Interviewer: The surface this binder covers is an exposed strand, with neighbouring loops and helical residues, on the HupH hydrogenase expression protein C-terminal domain-containing protein from Acidihalobacter.

The target is: MPLEDISVKVVHAPPPAGTTPNVRALQSEIATHLEALLQRGETNTIDLRSLPLLPGEREALCAALGRGEISARFDALGEAEIYETGFPGVWWTTLRAESGEVVAELIDIALQPPLLASHPVDVADGLARLRQDLADDENPPETAREDA

The starting minibinder, 63 residues long, is: SRHERRIALMRSMIAGAIRLARRLAREEGRPIPWLFEVTYRDARGNVTTLVVDAEAHPSDPAN

Folding the sequences together gives this model.
């Protein structure tokens, strides 16, 4: 029988029954990153959208990692979700556009989600303000209360 | 203690989520969202959902 006569409607609706070689490879990579985090404080990120996952493998990995104690869901020009998996130090992040389409899906191996860390631009602004406060203590400003 | 460390992490994530949402809104020139939902599950399995207005967040006491 030619393969062209076979229905292409392969049903992948049932979730995968277990792990695949790709899922196992990702779990092994996560374990390696957790060791790096534990021993050297190194963070790592797996960009799930950059991977050639087979249908159902994302869901299988999600199920294998599970959910832990901490999650955050918020609206940031589309739904954003970041949650701790069942493995401390392993975070799952999903960012959606306002249309609802996923624009980022990440696994972060870190003590806390890196996306939620202070941004360097904000840090630079804060440093400038702190330096101004130190200078003002030495030479108090005349109009600081009005400038807010 | 483990409890104190988990609470500190949860507070950091709440603050981080608000900062991220404000930064994205500013970068896109859009209004800051008025509603955030943060869900946390403590070690006993109790689930608490916090709805937070980003403009009234405690880190800006006048807001």
């Amino acid at each position: 029988m030619p393969l062209e006569d076979i229905s292409v409607k392969v049903v992948h609706a049932p979730p995968p029954a277990g792990t695949t070689p790709n899922v196992r490879a990702l779990q092994s990579e996560i374990a390696t990153h957790l060791e790096a985090l534990l021993q050297r404080g190194e963070t790592n990120t797996i960009d799930l959208r950059s991977l050639p996952l087979l249908p159902g493998e994302r869901e299988a990995l999600c199920a294998a990692l599970g959910r832990g104690e901490i999650s955050a869901r918020f609206d940031a020009l589309g739904e954003a979700e970041i949650y701790e998996t069942g493995f401390p130090g392993v975070w799952w992040t999903t960012l959606r556009a306002e249309s609802g389409e996923v624009v980022a899906e990440l696994i972060d191996i870190a003590l806390q989600p890196p996306l939620l860390a202070s941004h360097p631009v904000d840090v630079a602004d804060g440093l400038a303000r702190l330096r101004q406060d130190l200078a003002d203590d030495e030479n108090p400003p005349e109009t600081a209360r009005e400038d807010a | 203690s483990r409890h104190e460390r988990r609470i500190a992490l949860m507070r950091s994530m709440i603050a981080g989520a608000i900062r991220l949402a404000r930064r994205l809104a500013r970068e896109e020139g859009r209004p800051i969202p008025w509603l955030f939902e943060v869900t946390y599950r403590d070690a006993r399995g109790n689930v608490t959902t916090l709805v937070v207005d980003a403009e009234a967040h405690p880190s800006d006491p006048a807001n």

How do they meet?

Designer: All structures and binding outcomes here are computational estimates, and none has been measured. The binder's first strand pairs with the target's, through backbone hydrogen bonds to target E69, S71 and R73. Its helix covers target I70, F74, W91 and L116, with salt bridges near either end. Each mutant is compared with the parent, the best design so far, and all edits are in the binder.

Interviewer: Is binding preserved in the R6→A/F36→D/R41→K mutant?

Designer: No, predicted binding is reduced. In the parent, R6 forms salt bridges with target E69 and E84, and F36 rests against target F74. The mutant has no reliable pose, but losing those bridges and putting a carboxylate beside an aromatic ring are both plausible costs.

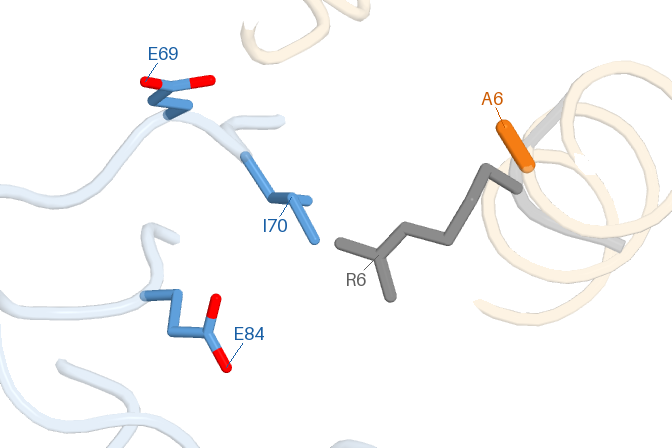
R6→A near target E69, I70 and E84, with the old side chain gray, the new one orange and target residues blue. Only one of the repeated predictions is pictured each time, with dashes for its possible hydrogen bonds; the text goes by what most predictions agree on, which may be fewer bonds.

Interviewer: If we make L24→I/R41→I/R44→A, do we lose affinity?

Designer: Yes, predicted affinity falls. The parent's L24 touches target A76, its R41 backbone bonds to target E69, and its R44 has no stable partner. The mutant cannot be placed with confidence, and the old contacts don't single out a cause.

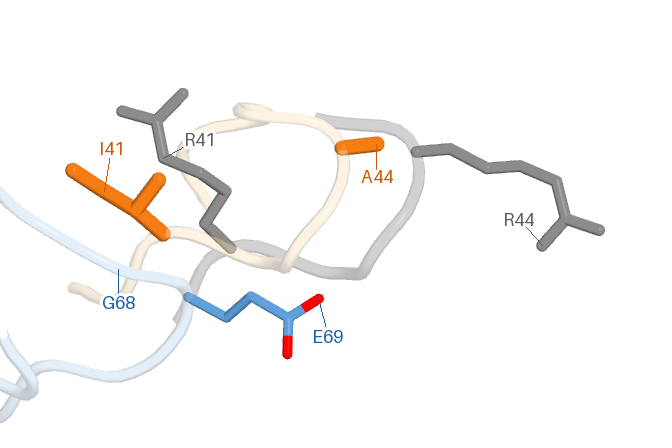
R41→I/R44→A laid onto the parent's pose, with target G68 and E69.

Interviewer: Does L24→I/L35→F/E37→M impair binding?

Designer: No, it improves predicted binding, and this becomes the parent. Binder I24 reaches target L77 as well as A76, while F35 grazes target F74 in addition to D75. Binder M37 keeps the backbone bond to target R73. Extra nonpolar contact may help, though no edit can take the credit alone.

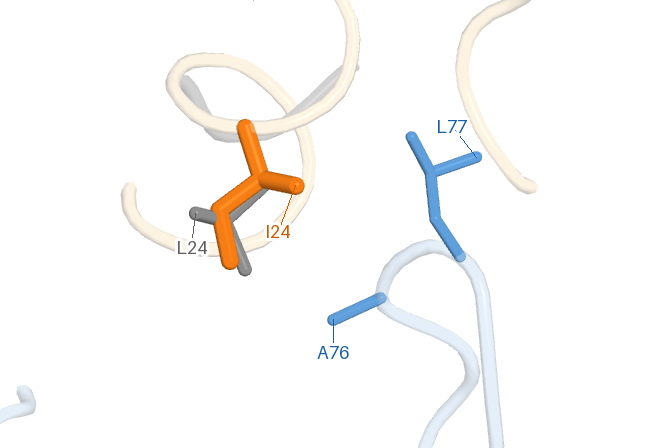
L24→I beside target A76 and L77.

Interviewer: Does R6→Q/R19→K strengthen binding?

Designer: No, modelled binding gets much weaker, with no dependable pose. Glutamine lacks the charge that binder R6 offers target E69 and E84. Lysine may also fail to reproduce the hydrogen bond from binder R19 to the backbone of target L116.

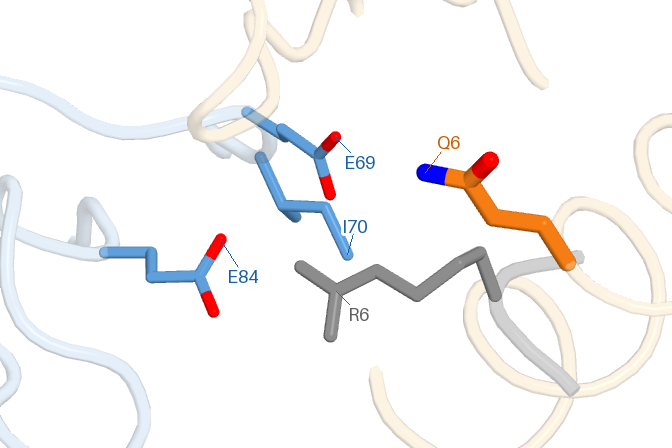
R6→Q laid onto the parent's pose, with target E69, I70 and E84.

Interviewer: Is the R2→M/Y40→T mutant a stronger binder?

Designer: No, it's predicted to be far weaker, and its placement is uncertain. Methionine cannot make binder R2's salt bridge to target E69, and threonine is much smaller than the Y40 ring that lies against target E69 and I70. Either change could matter.

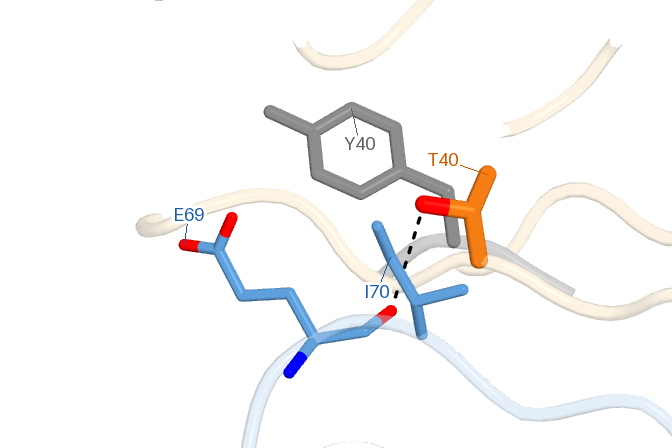
Y40→T beside target E69 and I70.

Interviewer: Is binding preserved with L9→A/M37→Q/Y40→F?

Designer: No, it's sharply reduced in the prediction, and no clear pose emerges. Binder L9 nestles among target I70, W91 and Q112, so alanine could leave a hollow. The other edits remove a hydroxyl and make a strand side chain more polar, and their share can't be separated.

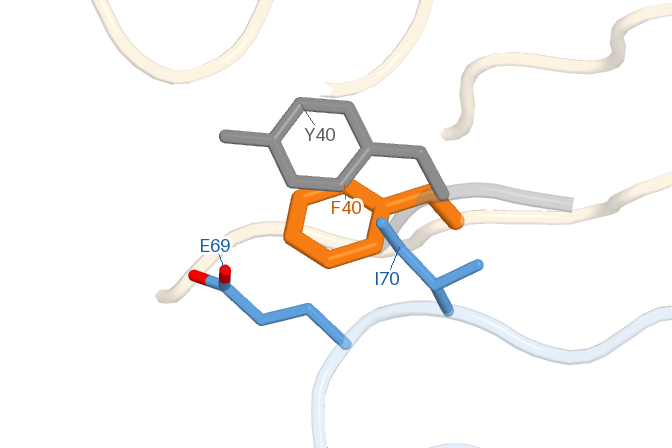
Y40→F laid onto the parent's pose, with target E69 and I70.

Interviewer: If we make I24→L/T39→S, do we lose affinity?

Designer: No, we gain a great deal of predicted affinity, and this is the new parent. The restored L24 meets target F74 instead of A76 and L77, while S39 keeps the backbone bond to target S71. Binder A21 also gains contact with target F74, and F35 settles against target R73 and D75. Helix and strand seem to seat better, through either edit or both.

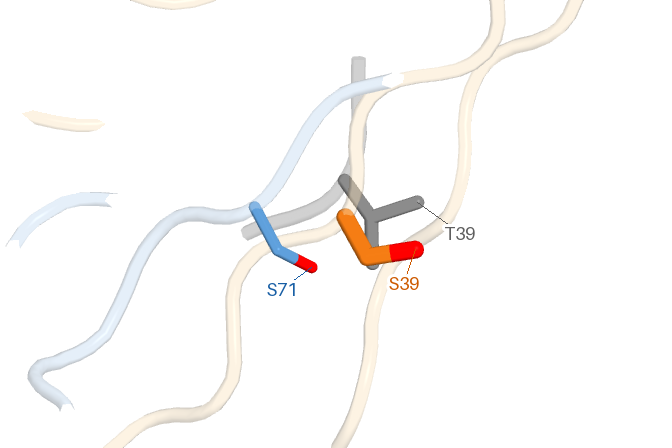
T39→S beside target S71.

Interviewer: Does R2→G/G16→K/Y40→H impair binding?

Designer: Yes, computed binding is impaired. Binder K16 makes fuller contact with target L116, and H40 still touches target E69. But binder R2's salt bridge is gone, and M13 loses target W91. Those losses may outweigh the gain, and glycine could also loosen the start of the helix.

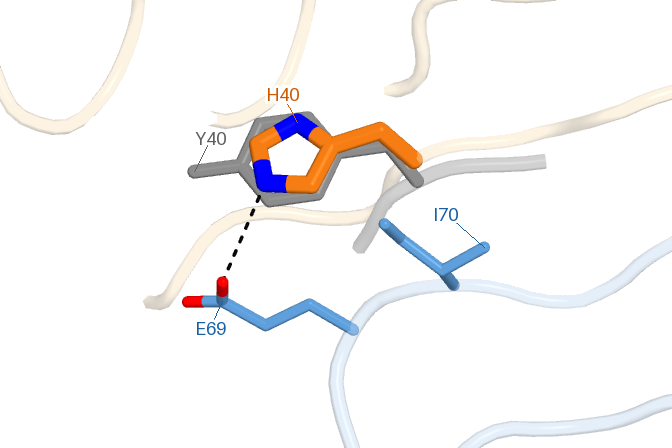
Y40→H beside target E69 and I70.

Interviewer: Does M37→K/V38→R/R41→K strengthen binding?

Designer: No, binding is expected to be much weaker, and there's no trustworthy pose. Binder positions 37 and 41 hold the target through their backbones, whereas V38 sits against target A72. A long, charged arginine in that nonpolar spot is my main suspect.

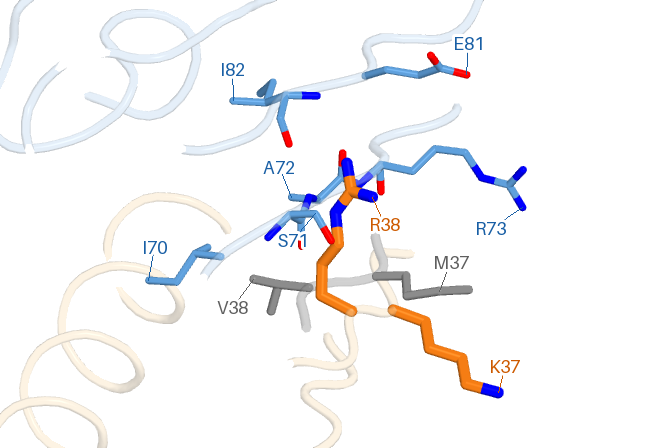
M37→K/V38→R laid onto the parent's pose, with target I70, S71, A72 and R73.

Interviewer: Is R6→Y/M13→W/F36→R a stronger binder?

Designer: No, it's far weaker in the prediction, with no settled placement. Binder M13 fits among target I70, W91, P113 and L116, where tryptophan may be too bulky. Binder F36 covers target A72, R73, F74 and L116, a mostly nonpolar patch that probably suits arginine poorly. The charge at position 6 disappears too.

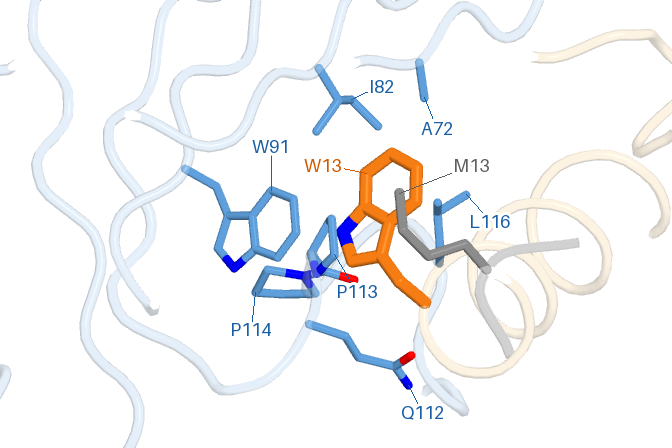
M13→W laid onto the parent's pose, with target residues including W91, P113 and L116.

Interviewer: Is binding preserved in A21→M/E28→V/I32→R?

Designer: No, modelled binding is reduced. Binder M21 touches target A76 as well as F74. Target L77 loses its contact with binder position 28, keeps position 32 and gains L24. Meanwhile binder A17 and L24 both leave target F74, suggesting that the larger methionine crowds its neighbours off that ring.

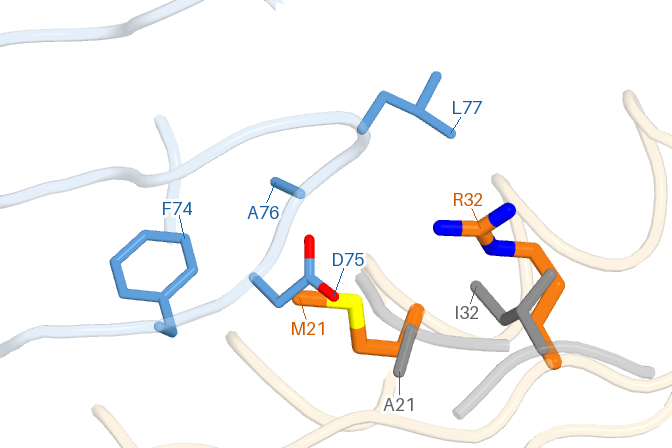
A21→M/I32→R with target F74, D75, A76 and L77.

Interviewer: If we make M37→R/R41→I, do we lose affinity?

Designer: Yes, predicted affinity falls steeply. Both positions keep their backbone bonds, but binder A21 and L24 leave target F74, with L24 moving to target A76 and L77. Binder R26 also loses its salt bridge to target D122. The local contacts don't explain these distant changes.

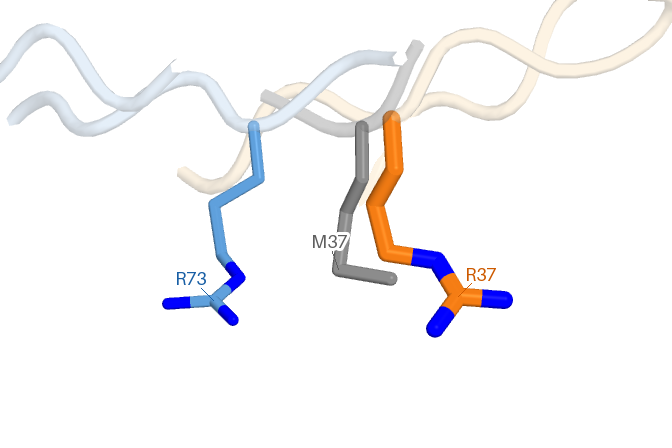
M37→R beside target R73.

Interviewer: Does R19→E/L24→N/I32→L impair binding?

Designer: Yes, predicted binding is severely impaired. The pose shifts, and none of the new side chains holds a steady contact. In the parent, L24 meets target F74, I32 meets target L77, and R19 only brushes the surface. Polar asparagine is probably a poor partner for F74, though the charge reversal could contribute.

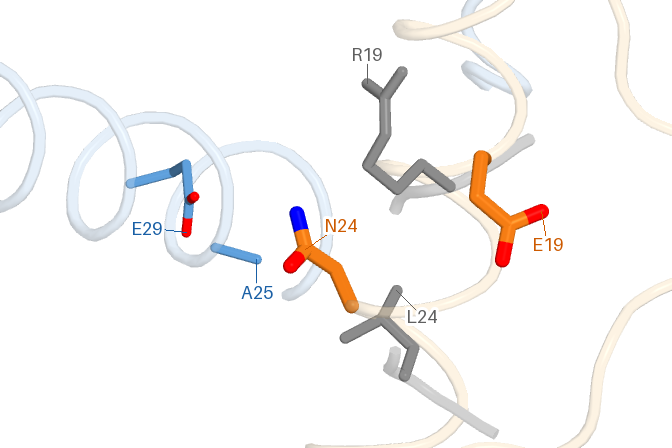
L24→N/R19→E with target A25 and E29, the parent laid onto the mutant's pose.

Interviewer: Does R6→H/S39→Y strengthen binding?

Designer: No, computed binding gets much weaker, and the pose is unresolved. Histidine is shorter than arginine and mostly neutral, so it is unlikely to bridge target E69 and E84. Tyrosine also adds bulk where the binder's backbone pairs with target S71.

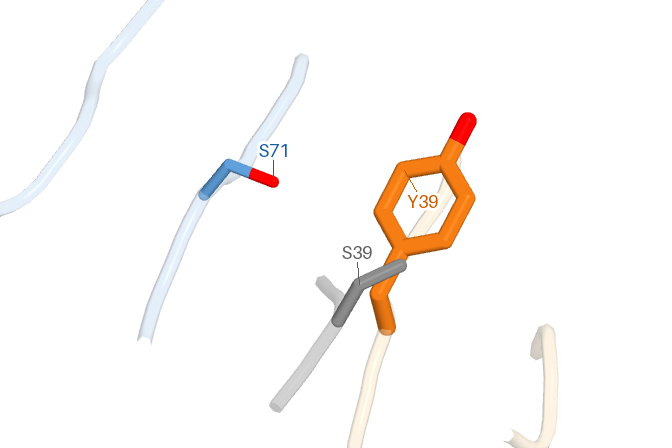
S39→Y laid onto the parent's pose, with target S71.

Interviewer: Is the R2→Y/M37→R mutant a stronger binder?

Designer: No, it's predicted to bind about as well, so the parent stays. Binder Y2 trades the salt bridge for a hydrogen bond and close contact with target E69. Binder R37 keeps its backbone bond to target R73 despite their like charges, though F35 loses touch with that residue. This tolerance casts suspicion on R41→I in the earlier M37→R/R41→I pair.

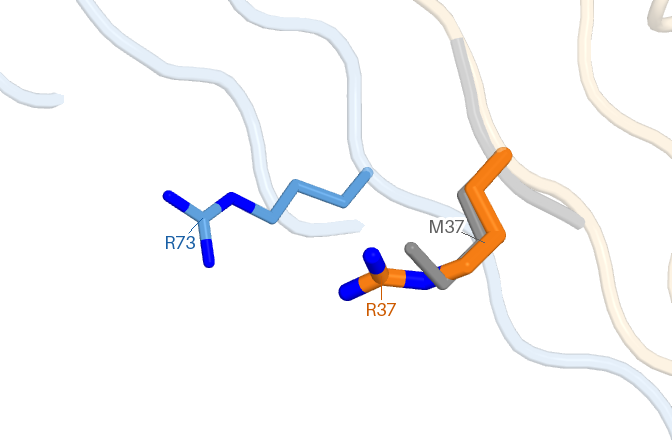
M37→R next to target R73.

Interviewer: Is binding preserved with R30→S/R41→T?

Designer: Yes, essentially preserved in the model, and the parent is unchanged. Binder R30 only skims target L77, so serine gives up little. Binder T41 maintains the backbone bond to target E69, which needs no positive side chain.

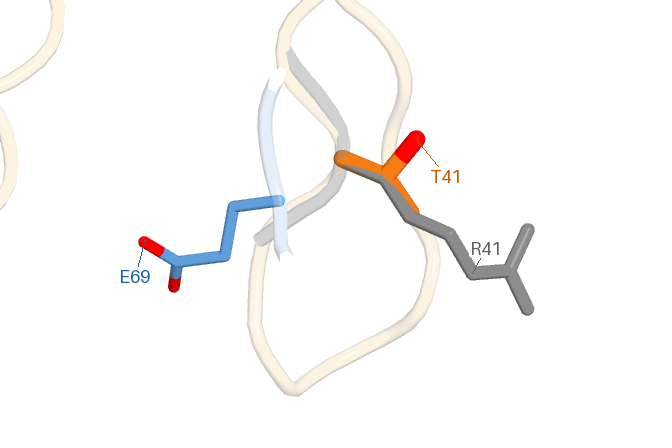
R41→T beside target E69.

Interviewer: If we make L9→I/R19→H/R41→K, do we lose affinity?

Designer: No, predicted affinity is kept, though the edits aren't carried forward. Binder I9 holds target I70 while losing W91 and Q112. Binder H19 gives up only glancing contacts, and K41 retains the backbone bond. A substantial nonpolar side chain may be enough at position 9.

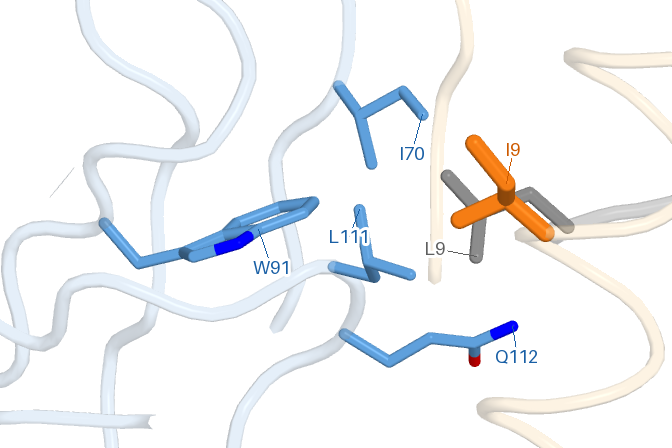
L9→I with target I70, W91, L111 and Q112.

Interviewer: Does I32→F/Y40→N impair binding?

Designer: No, predicted binding is left intact, and the parent stays. Binder F32 reaches target A76 as well as L77, and N40 touches target I70 instead of E69. So position 40 doesn't seem to need a ring, at least alongside F32.

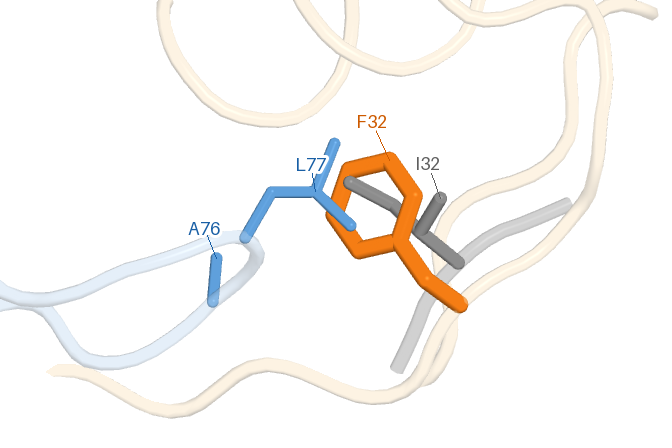
I32→F beside target A76 and L77.

Interviewer: Which design is best overall?

Designer: The parent that emerges from I24→L/T39→S. With position 24 back to leucine, it differs from the start by L35→F/E37→M/T39→S. It is predicted to bind far better than the start, with a confidently modelled interface.

Its sequence is: SRHERRIALMRSMIAGAIRLARRLAREEGRPIPWFFMVSYRDARGNVTTLVVDAEAHPSDPAN

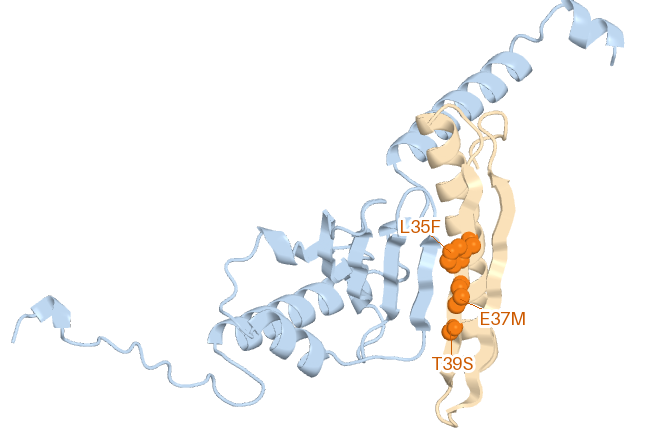
The whole final complex, with the target pale blue, the binder pale orange and L35→F/E37→M/T39→S as orange spheres.

Interviewer: What does this target want from a binder?

Designer: The predictions favor a paired strand beside a nonpolar helix face, though every mutant combines edits, so single-position preferences are inferences. Binder positions 35, 37, 39 and 41 make backbone bonds to target D75, R73, S71 and E69. The best design has phenylalanine, methionine and serine at the first three, while 41 accepts arginine, lysine or threonine.

Around target F74, the favored binder residues are small A17 and A21, leucines at 20 and 24, and aromatic W34 and F36. Binder M13 and a leucine or isoleucine at 9 cover target I70, with V38 against target A72. Keep binder R6 facing target E69 and E84, since every mutant replacing it is predicted weaker. Binder positions 2, 19, 30, 32 and 40 allow some variety.

The predictions argue against charge at binder 36 or 38, a polar residue at 24, alanine at 9, isoleucine at 41, and extra bulk at 13, 21 or 39.